Fitting a nanobody to a mixed polar and hydrophobic site on GlpE

The chemical problem on this face of GlpE, a thiosulfate sulfurtransferase from Gammaproteobacteria, was that acids and amides lay close to a tyrosine and a methionine. A binder had to cover the greasy parts without stripping water from polar groups and leaving them unpaired. All the structures and binding changes here came from a computational model's assessment of predicted interfaces, and none was measured.

Target sequence: MTYQCISIDQATEIIDQGGATILDIRDPESFSQGNVENSIHVTNDNVETIINTADKSKPLIIYCYHGNSSKNAAEYFYNMGFKMSYSVDGGFEEWKLRLGNQ

Starting nanobody: QVQLQESGGGLVQAGGSLRLSCAASGRSFRILAMGWYRQAPGKERELVATITHRGITYYADSVRGRFTIARDNAKNTVYLQMNSLNPEDTAVYYCNAAGIGGDQPIFENYWGQGTQVTVSS

Here is the predicted structure of the unmutated complex.
Amino acid sequence: MTYQCISIDQATEIIDQGGATILDIRDPESFSQGNVENSIHVTNDNVETIINTADKSKPLIIYCYHGNSSKNAAEYFYNMGFKMSYSVDGGFEEWKLRLGNQ
Amino acid sequence: QVQLQESGGGLVQAGGSLRLSCAASGRSFRILAMGWYRQAPGKERELVATITHRGITYYADSVRGRFTIARDNAKNTVYLQMNSLNPEDTAVYYCNAAGIGGDQPIFENYWGQGTQVTVSS
């Protein structure tokens, strides 16, 4: 098994069930300008804290700008024990359009 | 971009030791997490050990207490000391570098070519 790619609709459904950890791997300025509610901004300074504190039995949802870089991150976190690691297709650039319509 | 080159593999008798090295090129070495993975014939690649840029280590249960990962930032090198080897440790060992790159805010994940470790009984 490995990480999986999911749509924004699938990510939203997983988040609505509760308990998911949401990671934003974009740059600090992009994160500050807008992000998915309750997401954790990932840096090289906090990755080990996330690995040690996040619930590995729950979904881990990872997004970047467009959904490409988050695949690399999802693979990495899967290998760290997060068996439900997801990369969000379309990234925040597409997700924000859906948030603006709501 | 980071390039990774493993060395130090070979044939060793059960109970023996080997030290793997992974030389990294590129500026991002100091900020990336480094790791070792292995793949035995017919199996998926599995985590062996990782070390963060701050030196925090993680080990698979199957190697805990026998293997030690270390990094030398001055030499841009990561090491895997493997002690008390058994035939089940036979695999191709791959070096890995992962994390957010210094110049681009993208998550990077680089792999070496691998080095064969064979443990005979």

Numbering runs sequentially along each chain, without an antibody scheme. Mutations are always in the nanobody, and GlpE residues are marked as the target's. Each mutant was made from the best design so far and compared with it.

The first mutant, I106F in CDR3, left predicted binding essentially unchanged. Phenylalanine rested against target S69 as isoleucine had, while neighboring F107 lost its backbone hydrogen bond to that serine. The ring found no new partner and was not kept.

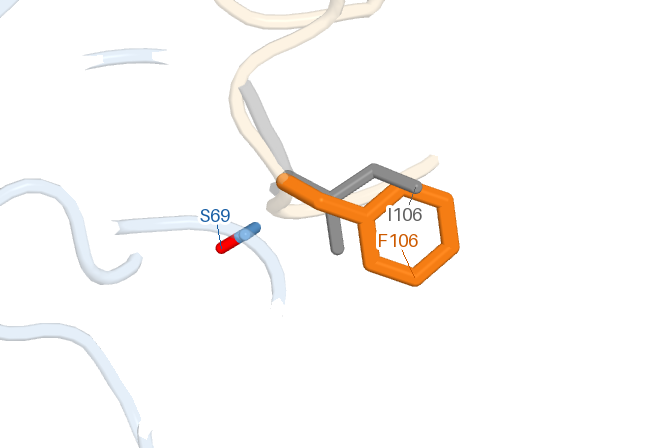
I106F beside target S69, with the old side chain gray, the new one orange and target residues blue. Here and below, any dashes link polar atoms that lie close in one sampled model; the discussion ignores those that don't recur across predictions.

Y58N, in CDR2, ranked higher and was carried forward. Tyrosine had packed and hydrogen bonded against target N52, whereas the shorter asparagine made no steady contact. The F107 backbone bond to target S69 also disappeared. The contacts did not explain the gain.

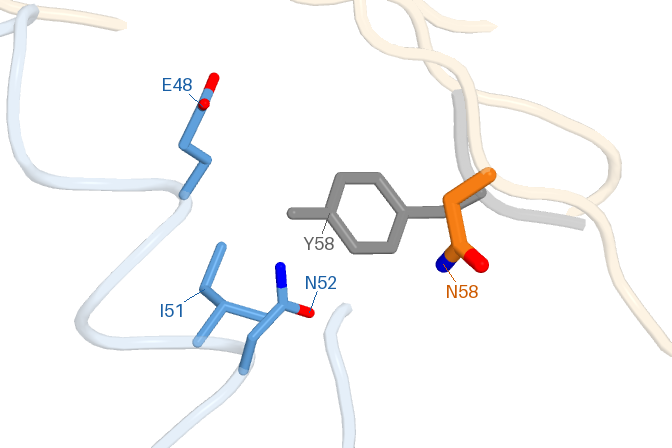
Y58N with target E48, I51 and N52.

For N109R in CDR3, the predicted effect was strongly negative. Asparagine had lain against target N72 and hydrogen bonded to target E75. Arginine might seem a natural partner for that glutamate, but the model could not place this mutant reliably. Perhaps the spot needed the short reach of an amide.

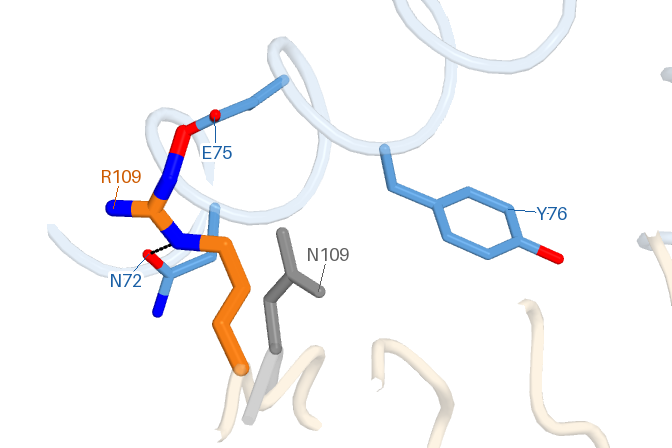
N109R with target N72, E75 and Y76.

I100V, also in CDR3, scored below the best design so far. Valine preserved the backbone hydrogen bond to target N44 but lost isoleucine's packing on target T43, and H53 in CDR2 lost its hold on target D45. Being one carbon shorter probably left this loop of the target less well covered.

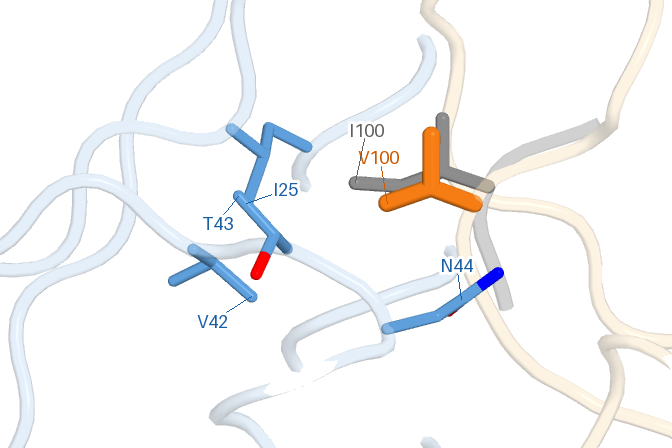
I100V with target I25, V42, T43 and N44.

With A98S in CDR3, predicted binding stayed about the same. Serine, nearly as small as alanine, still sat against target Y76. The pose shifted, gaining contacts such as a hydrogen bond from framework Y37 to target N79 and losing others at target N44 and M80. The exchange apparently evened out, and alanine stayed.

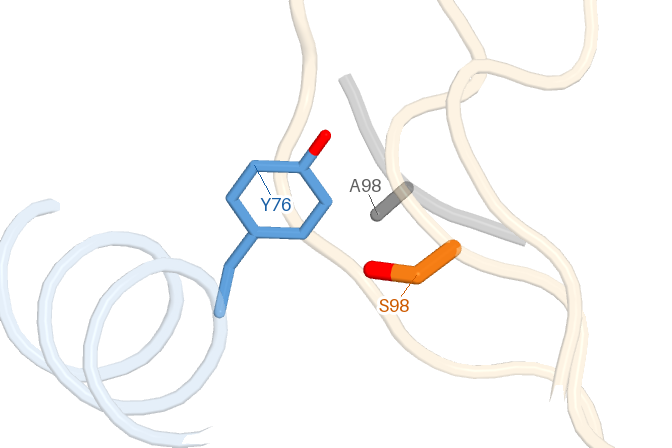
A98S against target Y76.

I100E ranked lower. Glutamate kept neither the packing on target T43 nor the backbone bond to target N44, and the nanobody shifted, pulling I31 and H53 off that asparagine too. Together with the valine result, this suggested a need for a hydrophobic side chain with isoleucine's reach.

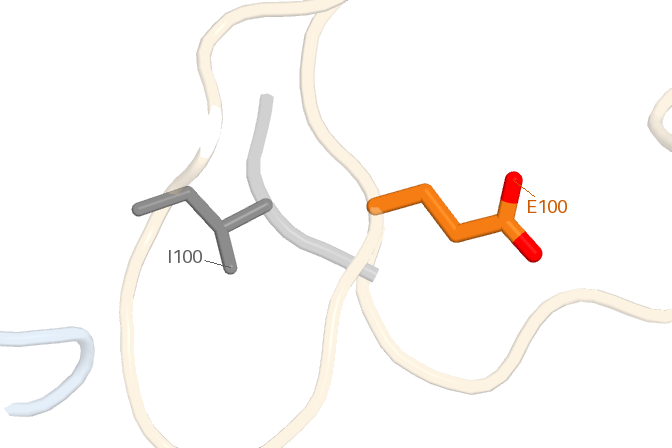
I100E, with the old binder laid onto the new pose and no target residue close enough to draw.

The combination T52Y/R54A/N109S reduced predicted binding. In a different pose, the new tyrosine in CDR2 lay on target I51 and M80 and hydrogen bonded to the methionine's backbone, replacing threonine's contact with target E48. Alanine gave up arginine's salt bridge to target D45, and serine lost asparagine's contacts with target N72 and E75. The blame could not be divided among the three.

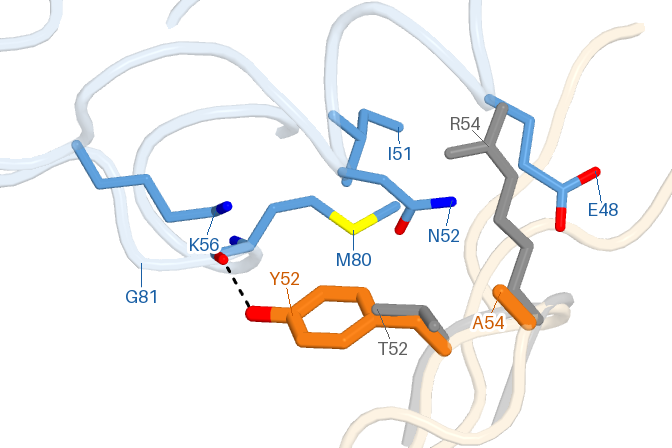
T52Y and R54A with target E48, I51, N52, K56, M80 and G81, the old binder laid onto the new pose.

P105L, in CDR3, scored far below the best design so far. Proline had rested on target D27, while leucine reached target I25, V42, T43 and N44. That looked like useful hydrophobic packing, but the pose moved and I31, H53 and L47 lost their contacts with target N44 or M80. The extra bulk probably displaced better interactions.

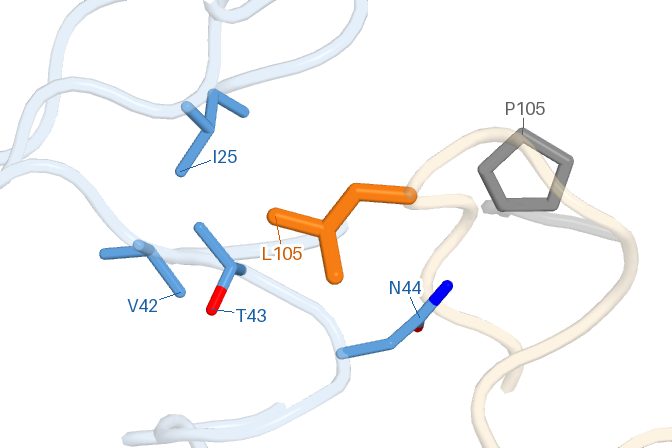
P105L with target I25, V42, T43 and N44, the old binder laid onto the new pose.

F107V sharply reduced predicted binding. The CDR3 phenylalanine had spread across target N72, A73 and Y76, with its backbone hydrogen bonded to the asparagine. With valine, no reliable complex emerged. A small branched side chain presumably could not replace a broad ring on this helix.

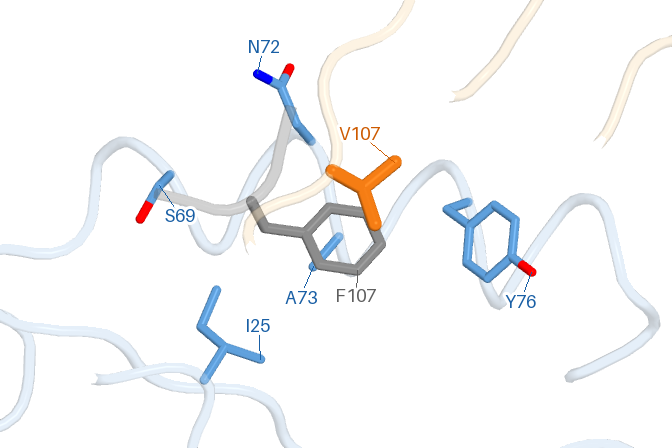
F107V with target I25, S69, N72, A73 and Y76.

A98F/G102T ranked much lower. Phenylalanine still touched target Y76, but the nanobody shifted and lost contacts at target N44 and M80. CDR3 position 102 had no steady partner as either glycine or threonine. Crowding by the ring was plausible, though so was a change in loop shape.

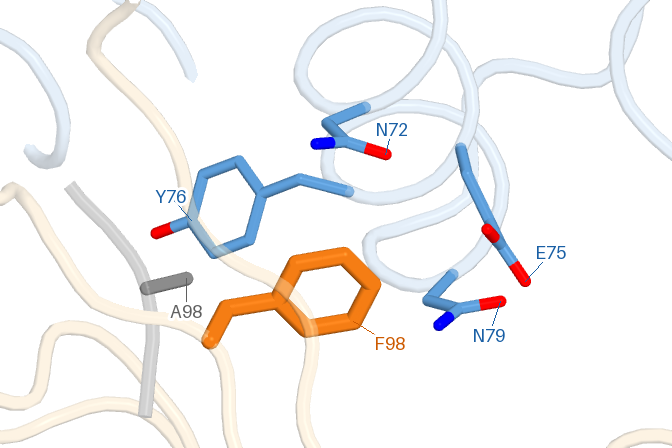
A98F with target N72, E75, Y76 and N79.

The predicted effect of I56S/P105G was positive, and both mutations were kept. In CDR2, serine hydrogen bonded to target E48 where isoleucine had only leaned on it, and a hydroxyl is a better chemical match for a carboxylate. Glycine gave up proline's packing on target D27 and merely grazed the surface, while F107 regained its backbone bond to target S69. Either mutation, or both, could have been responsible.

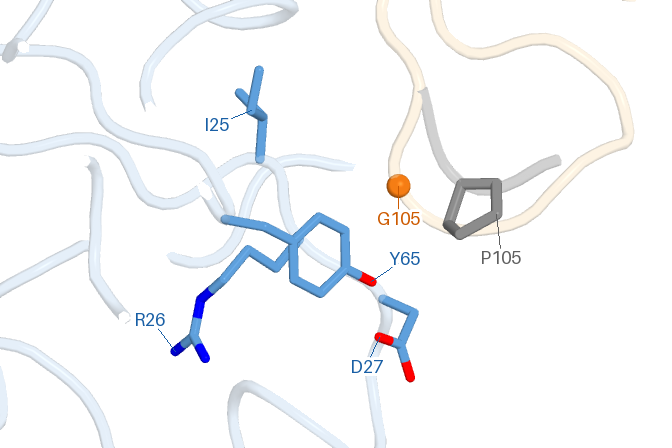
P105G with target I25, R26, D27 and Y65.

F107N/N109E had a large negative predicted effect, and the model found no convincing placement. The pair removed the ring that had covered target A73 and Y76 and replaced the amide that bonded to target E75 with a like charge. Both changes looked unfavorable, but their effects could not be separated.

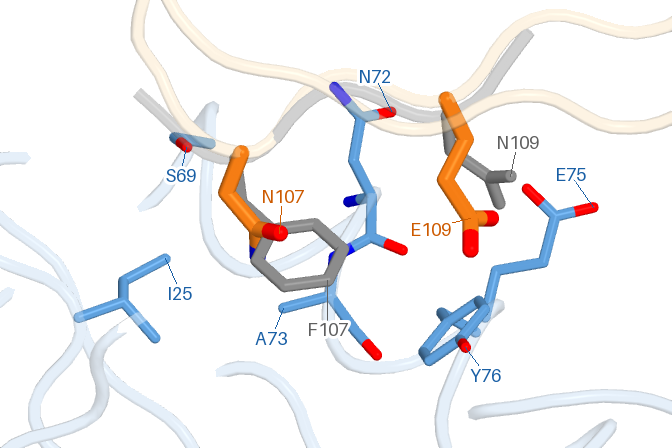
F107N and N109E with target I25, S69, N72, A73, E75 and Y76, the mutant laid onto the earlier design's pose.

G99T, in CDR3, ranked far lower. Glycine had only brushed target N44, and threonine made no steady contact. Some contacts appeared elsewhere, but I31 lost its backbone bond to target N44, H53 its bond to target D45, and I100 its packing on target T43. Glycine may have allowed a close fit or backbone shape that positioned these residues.

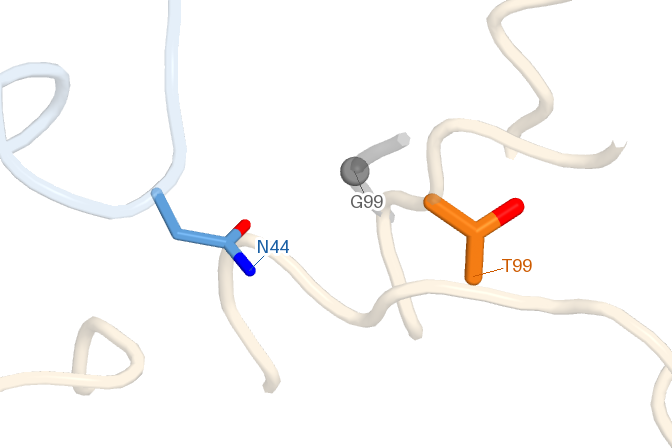
G99T near target N44.

I31A/R54Y/I106D improved predicted binding, and all three were carried forward. In CDR1, alanine kept the bond to target N44, which needed only the backbone. Tyrosine traded arginine's salt bridge with target D45 for a hydrogen bond to target E48. Aspartate settled against target S69, which isoleucine had by then scarcely reached, and F107 gained packing on target I25 while losing its bond to that serine. No single mutation could be credited, but the salt bridge was evidently dispensable in this combination.

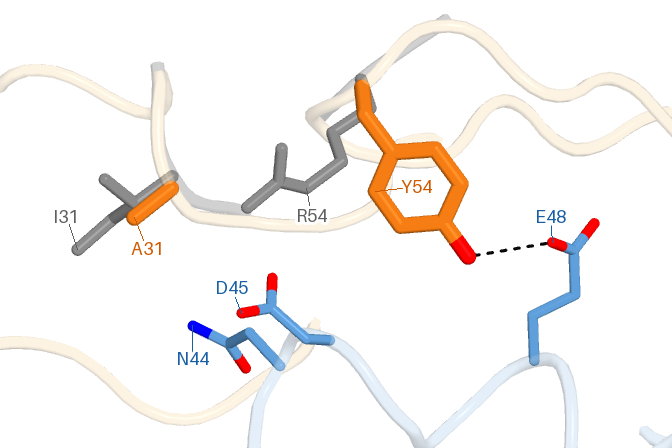
R54Y and I31A with target N44, D45 and E48.

T50R, in CDR2, scored below the new best design so far. Threonine had packed on target M80. Arginine kept that contact, reached target I51 and formed a salt bridge with target E48, but Y54 and S56 both lost their hydrogen bonds to that glutamate. It seemed to compete for an acid that was already well paired.

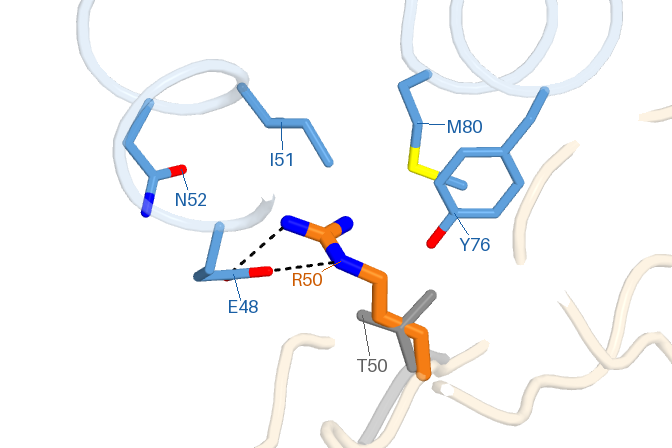
T50R with target E48, I51, N52, Y76 and M80.

Predicted binding was greatly reduced by T52S/A98F. Serine lost threonine's packing on target E48, while phenylalanine reached target V47 as well as Y76. Despite some new framework contacts, T50 came off target M80 and H53 lost its bond to target D45. The ring may have acted as a wedge, although the serine could also have contributed.

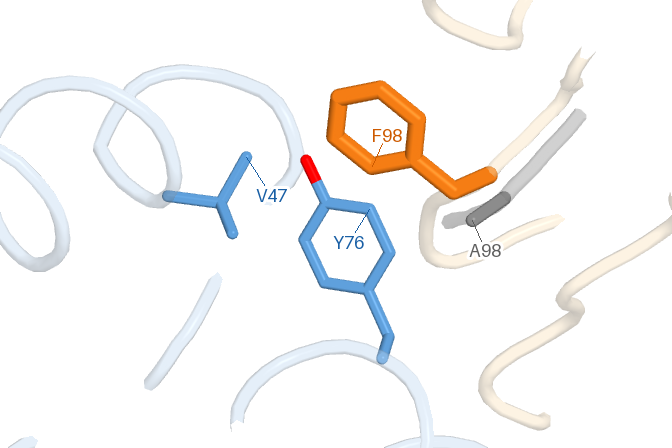
A98F with target V47 and Y76.

A98F/G102T/D103A also ranked much lower, with no dependable pose. Alanine 98 had sat against target Y76, while G102 and D103 in CDR3 had no steady partners. A98F was never tried alone, but every mutant containing it fared badly, which pointed to limited room there.

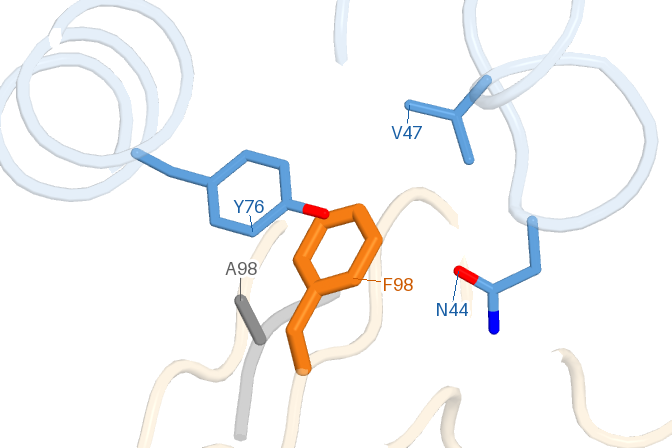
A98F with target N44, V47 and Y76.

The best design overall was I31A/R54Y/I56S/Y58N/P105G/I106D. It ranked far higher than the starting nanobody, and its predicted interface was confident.

Final nanobody: QVQLQESGGGLVQAGGSLRLSCAASGRSFRALAMGWYRQAPGKERELVATITHYGSTNYADSVRGRFTIARDNAKNTVYLQMNSLNPEDTAVYYCNAAGIGGDQGDFENYWGQGTQVTVSS

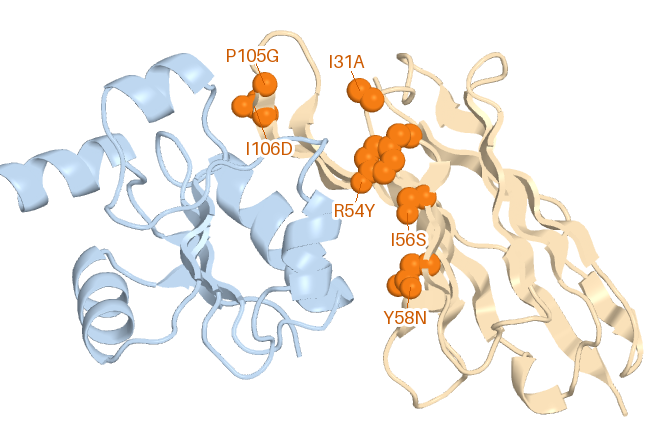
The final complex, with the target pale blue, the binder pale orange and side chains that differ from the start as orange spheres.

For this target, the predictions favored an interface carried largely by CDR3. That meant an aromatic ring at 107 over target I25, N72, A73 and Y76, a short amide at 109 for target N72 and E75, and isoleucine at 100 on target V42 and T43. Small residues suited 98, 99 and apparently 105, while 106 was more permissive. The backbones of 31 and 100 held target N44, H53 paired with target D45, and Y37, L47 and T50 covered target N79 and M80. The favored CDR2 offered neutral hydroxyls at 54 and 56 to target E48, kept threonine at 52, and had asparagine rather than tyrosine at 58.

The predictions argued against added bulk at 98, 99 or 105, a shorter or acidic side chain at 100, and loss of the ring at 107. They also disfavored arginine at 50 or 109, even with a target acid nearby. A new contact was of little value in the model when it came at the cost of those already holding the nanobody in place.